Client: The target is a SKP1-like protein from Mesangiospermae, with this sequence: MADNKTGKKITLKSSDGEEFHVPEAAAKLSQTICNLIEDDWDQGFIPLPNVTATILSKVIEYCKKHTEAEEASKKEKSEEGSSSTAQDSSKAPAESLNEFDKNFIEVEQATLFDLILAANYLSVKGLLDLSCQKVADMIKGKSPEEIRKHFNIKNDFSPEEEEEIRRENQWAFD

The starting minibinder is: PLSPREIIRKYADKLPPRIVERLERIAERPDLREQLARLFSVIDEAVEGIDDERVIYYAFAVIIQIYRRLQ

Co-folded model of the target and the binder:
């Protein structure tokens, strides 16, 4: 049997039918999953009908890493409160987690958008903040053409409408 | 911090009316309140001080692009 070091496991099932066995502590970073656990789901798994296996895998990776960092942080705080010798001179969990987050969110745009939507559905606030900030970082300092191409934005305007926007501003401003 | 509606209002004169309407419909979704507050806020910060209306347009169009995936 799996050792108890990782704690109780929860089985999640993606929209495309793939099962994931996740430590309960990591799964509980999602308020949506917390609520489903409390509903005493009796099918041996918690279905997530609007999150694909690919995206769910990444959400789980995020939750596992952040849960591990939270446990490490609590251990350091407990040791500090008991006046024990802390290992604070070493790399702090927050710094290691920042490196993880930066690398984690270096994903293709479609994945980034799916992570934003999944973080909202699953109520994983840290992932929502991370992914939304990544969108902002990709916009900052870019030309309009760079933003349009990078995000594959369909121009919802005809060429005439786009030109009219420019003319309206020129004439009103000049 | 500004709400999504306040941010839309801040940029409304620099956006086509059709895009303002679409952003307002998205912003009315109560199930997205926290997500939209964060997303609108970071985009507002990203375009702060920018006068190029095409930059503003495409930045907020990213929000529309994201929520098309809910269809």
């Amino acid at each position: 049997m799996a050792d108890n070091k990782t704690g109780k496991k929860i089985t999640l099932k993606s929209s495309d039918g793939e099962e994931f066995h996740v430590p309960e502590a990591a799964a509980k970073l999602s308020q949506t999953i917390c609520n489903l656990i409390e509903d005493d789901w009796d099918q041996g798994f918690i279905p997530l009908p609007n999150v694909t296996a690919t995206i769910l895998s990444k959400v789980i990776e995020y939750c596992k890493k952040h849960t591990e960092a939270e446990e490490a942080s609590k251990k350091e705080k407990s040791e500090e409160g008991s006046s024990s010798t802390a290992q604070d001179s070493s790399k702090a969990p927050a710094e290691s987690l920042n490196e993880f987050d930066k690398n984690f969110i270096e994903v293709e745009q479609a994945t980034l958008f799916d992570l934003i939507l999944a973080a909202n559905y699953l109520s994983v606030k840290g992932l929502l903040d991370l992914s939304c900030q990544k969108v902002a970082d990709m916009i900052k300092g870019k030309s309009p053409e760079e933003i349009r191409k990078h995000f594959n934005i369909k121009n919802d305007f005809s060429p005439e409408e786009e030109e009219e926007i420019r003319r309206e501003n020129q004439w009103a401003f000049d | 911090p500004l709400s999504p509606r306040e941010i839309i209002r801040k940029y409304a004169d620099k956006l086509p009316p059709r895009i303002v309407e679409r952003l307002e419909r998205i912003a009315e979704r109560p199930d997205l309140r926290e997500q939209l507050a964060r997303l609108f806020s970071v985009i507002d910060e990203a375009v702060e001080g920018i006068d190029d209306e095409r930059v503003i347009y495409y930045a907020f169009a990213v929000i529309i692009q994201i929520y098309r995936r809910l269809q």

Consultant: All the structures here, and every verdict on whether a change strengthens, weakens or maintains binding, come from computation rather than measurement.

Client: The first trial is Ala59Thr. What happens?

Consultant: Computed binding goes down. Alanine and threonine both rest against the target's Ile139 from the binder's fourth helix, so the larger side chain finds no new partner. Meanwhile, binder Ile43 loses touch with Ile139, and binder Ala46 with the target's Ala136. A branched, partly polar residue may fit poorly in this greasy spot. The starting design remains the current lead.

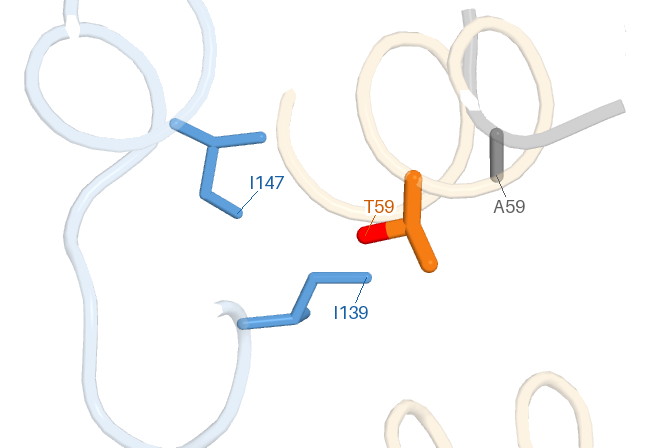
Ala59Thr beside target Ile139 and Ile147, with the old side chain gray, the new one orange and the target's residues blue. Throughout, dashed lines are the polar contacts of just the one model drawn; only those that persist from model to model count as bonds in the text.

Client: What about Asp13Ser/Gln35Val/Val42Ala/Glu53Phe?

Consultant: This set is predicted to be helpful, and it becomes the current lead. In the fourth helix, Glu53 only grazed the target's Asn169, whereas Phe53 lies against Phe157, Glu162, Ile165, Arg166 and Phe173, which offer plenty of carbon surface for a ring. Ser13, in a loop, gains a backbone hydrogen bond with target Asn169.

In the third helix, Val35 keeps the target's Asn120 and Leu128 but gives up Ile116, and its hydrogen bond is now a backbone one with Asn120. Ala42 largely withdraws from target Cys132 and Ala136. The new ring is a plausible source of the gain, but no swap is isolated.

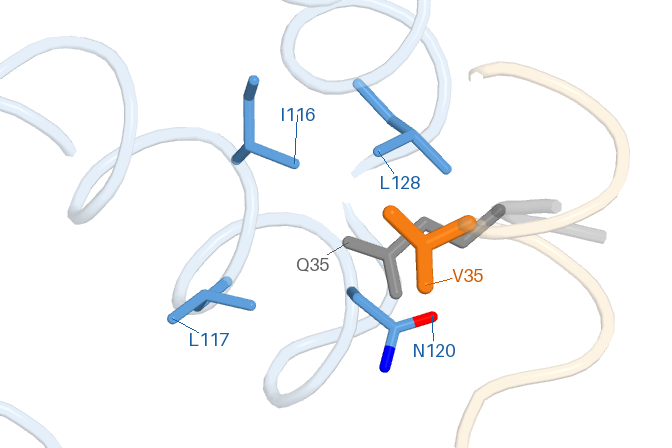
Gln35Val with target Ile116, Leu117, Asn120 and Leu128.

Client: And Ile19Val/Glu34Asp/Ile43Tyr/Leu70Thr?

Consultant: The combination is predicted to be harmful, so it is dropped. Tyr43 settles onto the target's Val135, Ala136 and Ile139, where isoleucine made only glancing contact, but binder Ala46 loses Ala136 and Ile139. The shorter Asp34 slips away from target Leu128. Thr70 still meets target Leu117, and position 19 has no lasting contact either way. The tyrosine may displace its neighbor, though the blame could lie elsewhere.

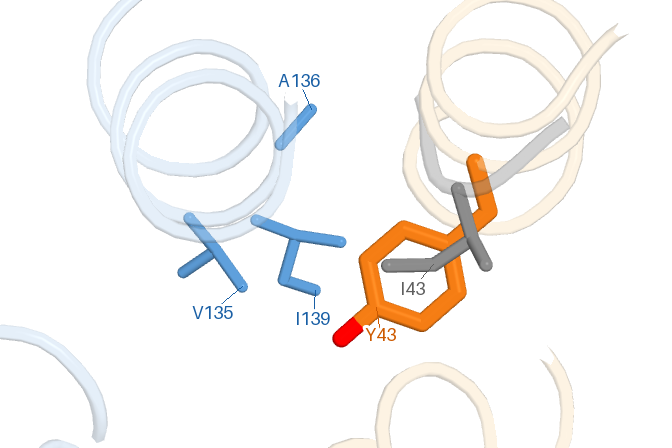
Ile43Tyr with target Val135, Ala136 and Ile139.

Client: How does Ser13Gln/Leu39Ile/Ala42Ile/Val62Asp fare?

Consultant: Computed binding falls sharply, and the current lead stays. The binder cannot be placed reliably, so only the old contacts offer clues. Val62 sits against the target's Phe113 and Phe151, and burying a charged aspartate there would probably be costly. However, the set also alters Leu39 and Ala42 beside target Cys132, and Ser13 beside Asn169, so that is only a suspicion.

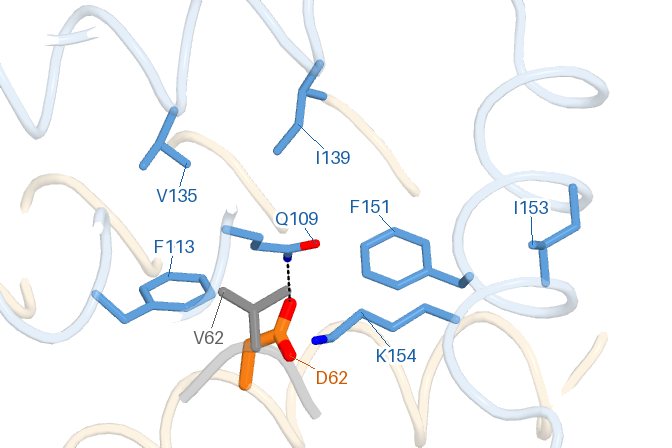
Val62Asp among target residues including Phe113, Val135, Ile139 and Phe151.

Client: What comes of Lys14Thr/Arg18Lys/Asp31Glu/Ala59Tyr?

Consultant: These swaps are predicted to be very harmful and are not kept. Tyr59 leaves the target's Ile139 for Pro144, Ile147 and a hydrogen bond to the Lys142 backbone, while binder Ala46 loses Ala136 and Ile139. Lys18 lacks arginine's salt bridge to target Glu161 and its hydrogen bond to the Asp156 backbone. Glu31 loses the backbone bond with target Asn120, and position 14 stays marginal. Crowding at 59 would fit the threonine result, but the effects cannot be separated.

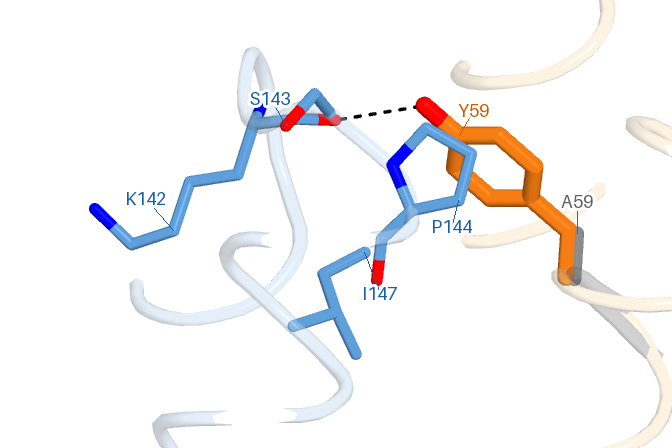
Ala59Tyr with target Lys142, Ser143, Pro144 and Ile147, the old binder laid onto the new pose.

Client: What does Asp31His do alone?

Consultant: It is predicted to be harmless, with no real gain, so Asp31 stays. This loop position loses its backbone hydrogen bond with the target's Asn120, while binder Glu45 gains a hydrogen bond to Gln133. Either the old bond matters little or the new one compensates.

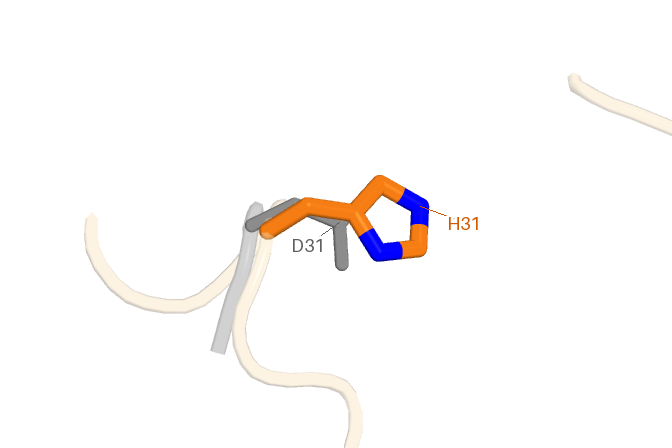
Asp31His, with no target residue close enough to be drawn.

Client: Take Leu15Lys/Pro16Gly/Ile43Met/Asp52Gln.

Consultant: Computed binding drops steeply, and the set is discarded. No trustworthy arrangement of the complex emerges. In the current lead, Pro16 rests on the target's Phe157 and Ile165, while Leu15, Ile43 and Asp52 only brush the target. Glycine removes proline's ring and rigidity, and lysine puts a charge in place of a greasy residue. Together they might loosen that loop, but the cause is unresolved.

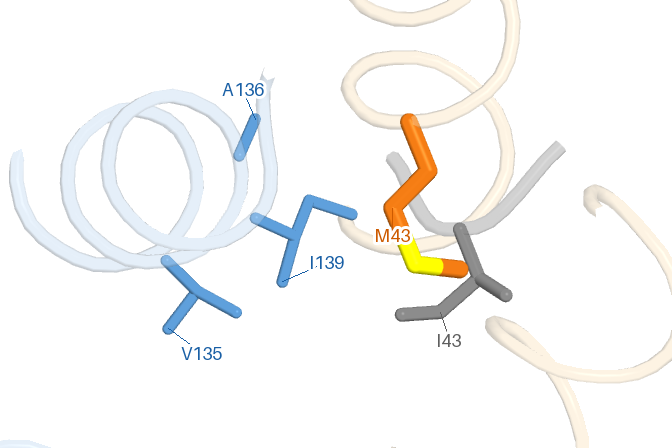
Ile43Met with target Val135, Ala136 and Ile139.

Client: What about Val35Met?

Consultant: Computed binding goes up, making this the current lead. Methionine keeps valine's contacts with the target's Asn120 and Leu128, including the backbone hydrogen bond, and also reaches Ile116 and Leu117. Binder Ile43 regains target Ile139, and Ala46 picks up Lys140. This swap stands alone, so it earns the credit. A long, flexible, nonpolar side chain probably fills a patch that valine is too short to cover.

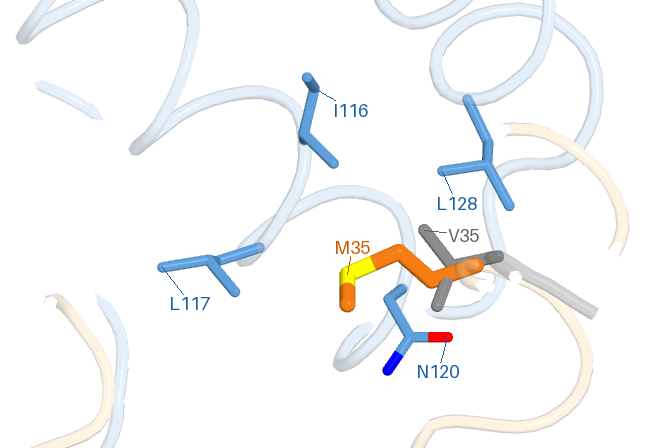
Val35Met with target Ile116, Leu117, Asn120 and Leu128.

Client: How does Val62Ile compare?

Consultant: Predicted binding holds steady, and Val62 is retained. Isoleucine keeps the target's Phe113 and Phe151 and adds Val135 and Ile139, but binder Ile43 loses Ile139, and binder Tyr58 loses a hydrogen bond to Asn155. The site seems to accept a slightly larger hydrophobic residue by redistributing contacts.

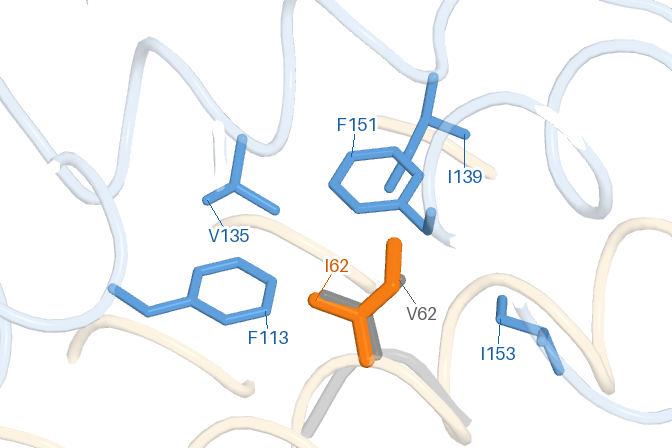
Val62Ile with target Phe113, Val135, Ile139, Phe151 and Ile153.

Client: And Tyr57Trp?

Consultant: The prediction is neutral, so the current lead stands. In the fourth helix, tryptophan keeps the target's Phe157 and extends to Glu162 and Ile165, but gives up tyrosine's hydrogen bond to Asp156. Binder Phe53 also loses Phe157, suggesting that the rings compete for the same surface.

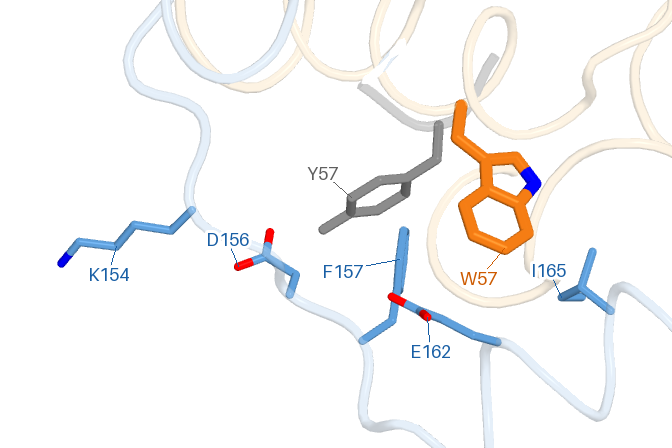
Tyr57Trp with target Lys154, Asp156, Phe157, Glu162 and Ile165.

Client: What is the result of Ala59Glu?

Consultant: It is predicted to be harmful, and alanine stays. Glutamate keeps the target's Ile139 and reaches Ile147, but that places a charge among hydrophobic side chains. Binder Glu34, Leu39 and Ile43 lose target Leu128, Ile116 and Ile139, respectively. Taken with threonine and tyrosine, this suggests the site has little room for anything larger or more polar than alanine.

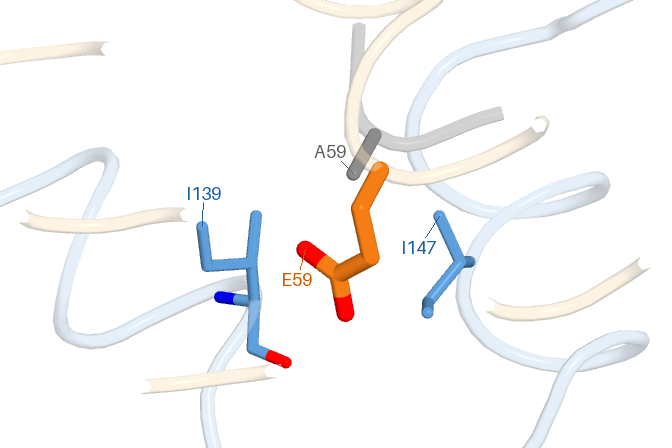
Ala59Glu with target Ile139 and Ile147.

Client: What about Glu34Asp by itself?

Consultant: Computed binding hardly moves, and the swap is not adopted. The shorter side chain in the third helix only skims the target's Leu128, which glutamate leaned on. That contact looks dispensable, so this swap probably does not explain the decline in the earlier set containing it.

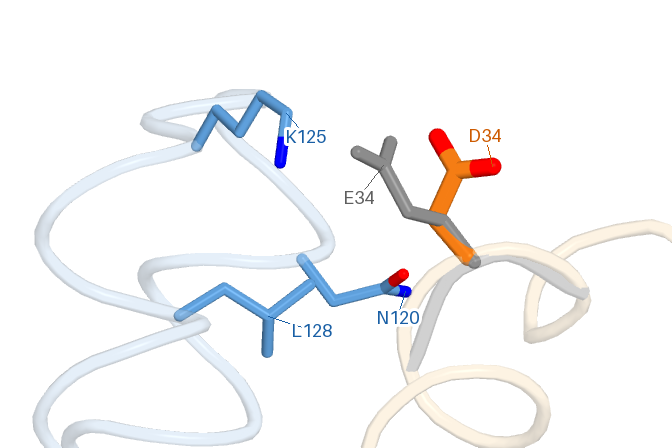
Glu34Asp with target Asn120, Lys125 and Leu128.

Client: How does Leu70Tyr turn out?

Consultant: It is predicted to be harmless but no improvement, so leucine stays. Near the binder's C-terminus, either residue lies against the target's Leu117. Binder Arg69 gains contact with Asp114 and Leu117, while binder Ile43 and Ala46 lose Ile139 and Lys140. The ring itself finds no additional partner.

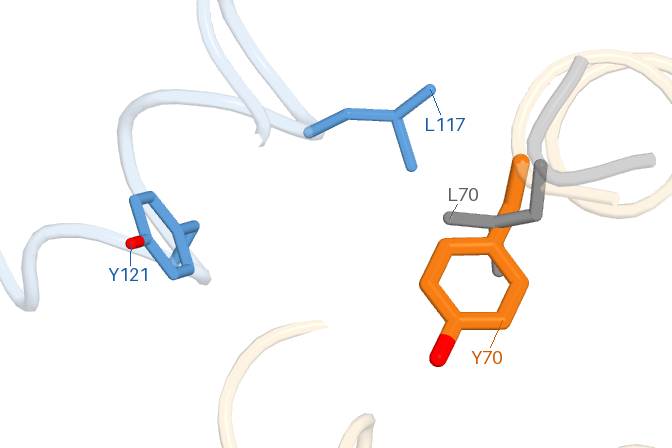
Leu70Tyr with target Leu117 and Tyr121.

Client: And Leu70Met?

Consultant: Predicted binding is again about level, leaving the current lead in place. Methionine covers the target's Leu117 as leucine does, and binder Arg69 makes the same gains as with tyrosine. This position appears to accept large, mostly nonpolar side chains of differing shapes.

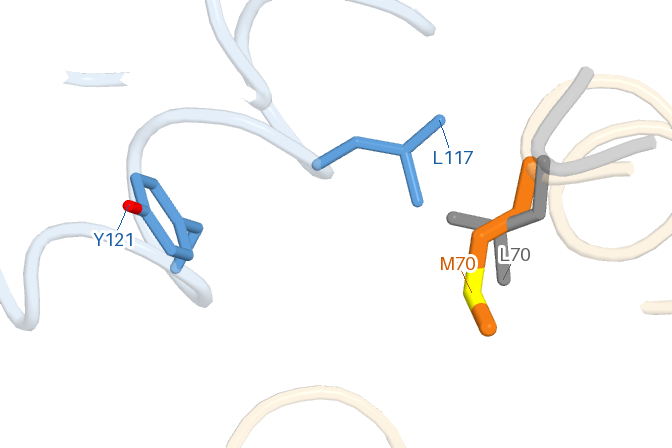
Leu70Met with target Leu117 and Tyr121.

Client: What does Arg18Tyr do?

Consultant: It makes little computed difference and is not carried forward. In the second helix, tyrosine rests against the target's Glu161, giving up arginine's salt bridge there and its hydrogen bond to the Asp156 backbone. Binder Arg68 forms a salt bridge with Asp156, which may compensate. Arginine therefore seems replaceable, which cautions against blaming the earlier Arg18Lys set on the lost salt bridge.

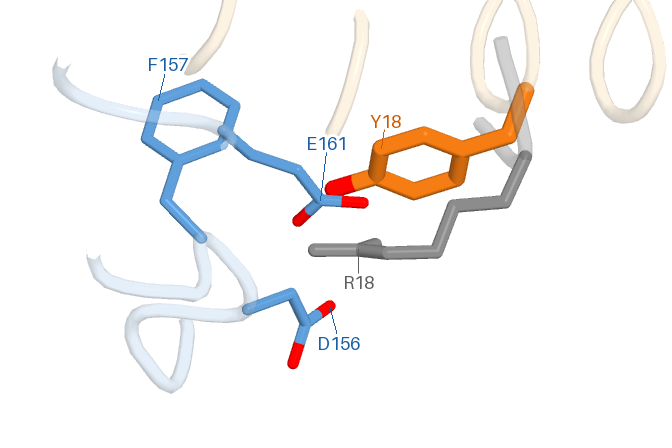
Arg18Tyr with target Asp156, Phe157 and Glu161.

Client: Which design comes out best overall?

Consultant: The one carrying Asp13Ser/Gln35Met/Val42Ala/Glu53Phe. It is predicted to bind better than the start, and its interface is modelled with confidence. Its sequence is: PLSPREIIRKYASKLPPRIVERLERIAERPDLREMLARLFSAIDEAVEGIDDFRVIYYAFAVIIQIYRRLQ

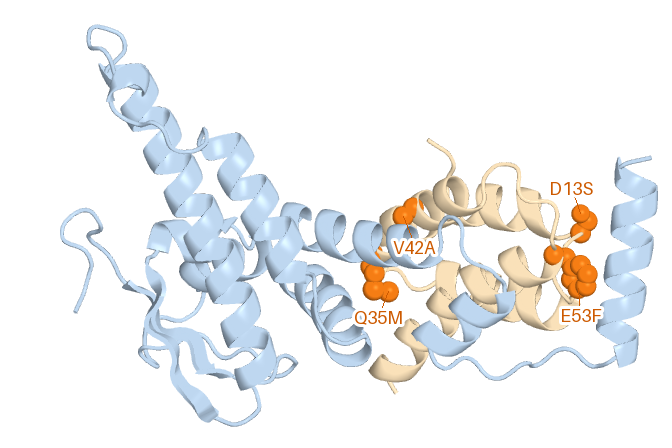
The whole final complex, target pale blue and binder pale orange, with side chains that differ from the start as orange spheres.

Client: So what does this target want from a binder?

Consultant: The predictions favor a broad hydrophobic face on the binder's third and fourth helices. Binder Met35, Leu39, Val62, Ile66 and Leu70 together cover the target's Phe113, Ile116, Leu117, Leu128, Cys132 and Phe151. The clearest gain is a long nonpolar side chain at 35, while 62 accepts valine or isoleucine. Beside target Ile139, they favor keeping alanine at 59.

Binder Phe53, Tyr57 and Pro16 bring rings to the target's Phe157 and Ile165 region, although the benefit of Phe53 is seen only in combination. Binder Tyr58, never varied, spans target Pro144, Ile147, Arg148 and Ile153. Binder Arg38 and Arg69, also unvaried, pair with target Asp129 and Asp114.

Positions 18, 31, 34, 57 and 70 tolerate the single swaps tried, without predicted gain. The predictions argue against larger or polar residues at 59 and, less certainly, against a charge at 62 or disturbing Leu15 and Pro16. They favor extra reach where it covers open hydrophobic surface without costing neighboring residues their contacts.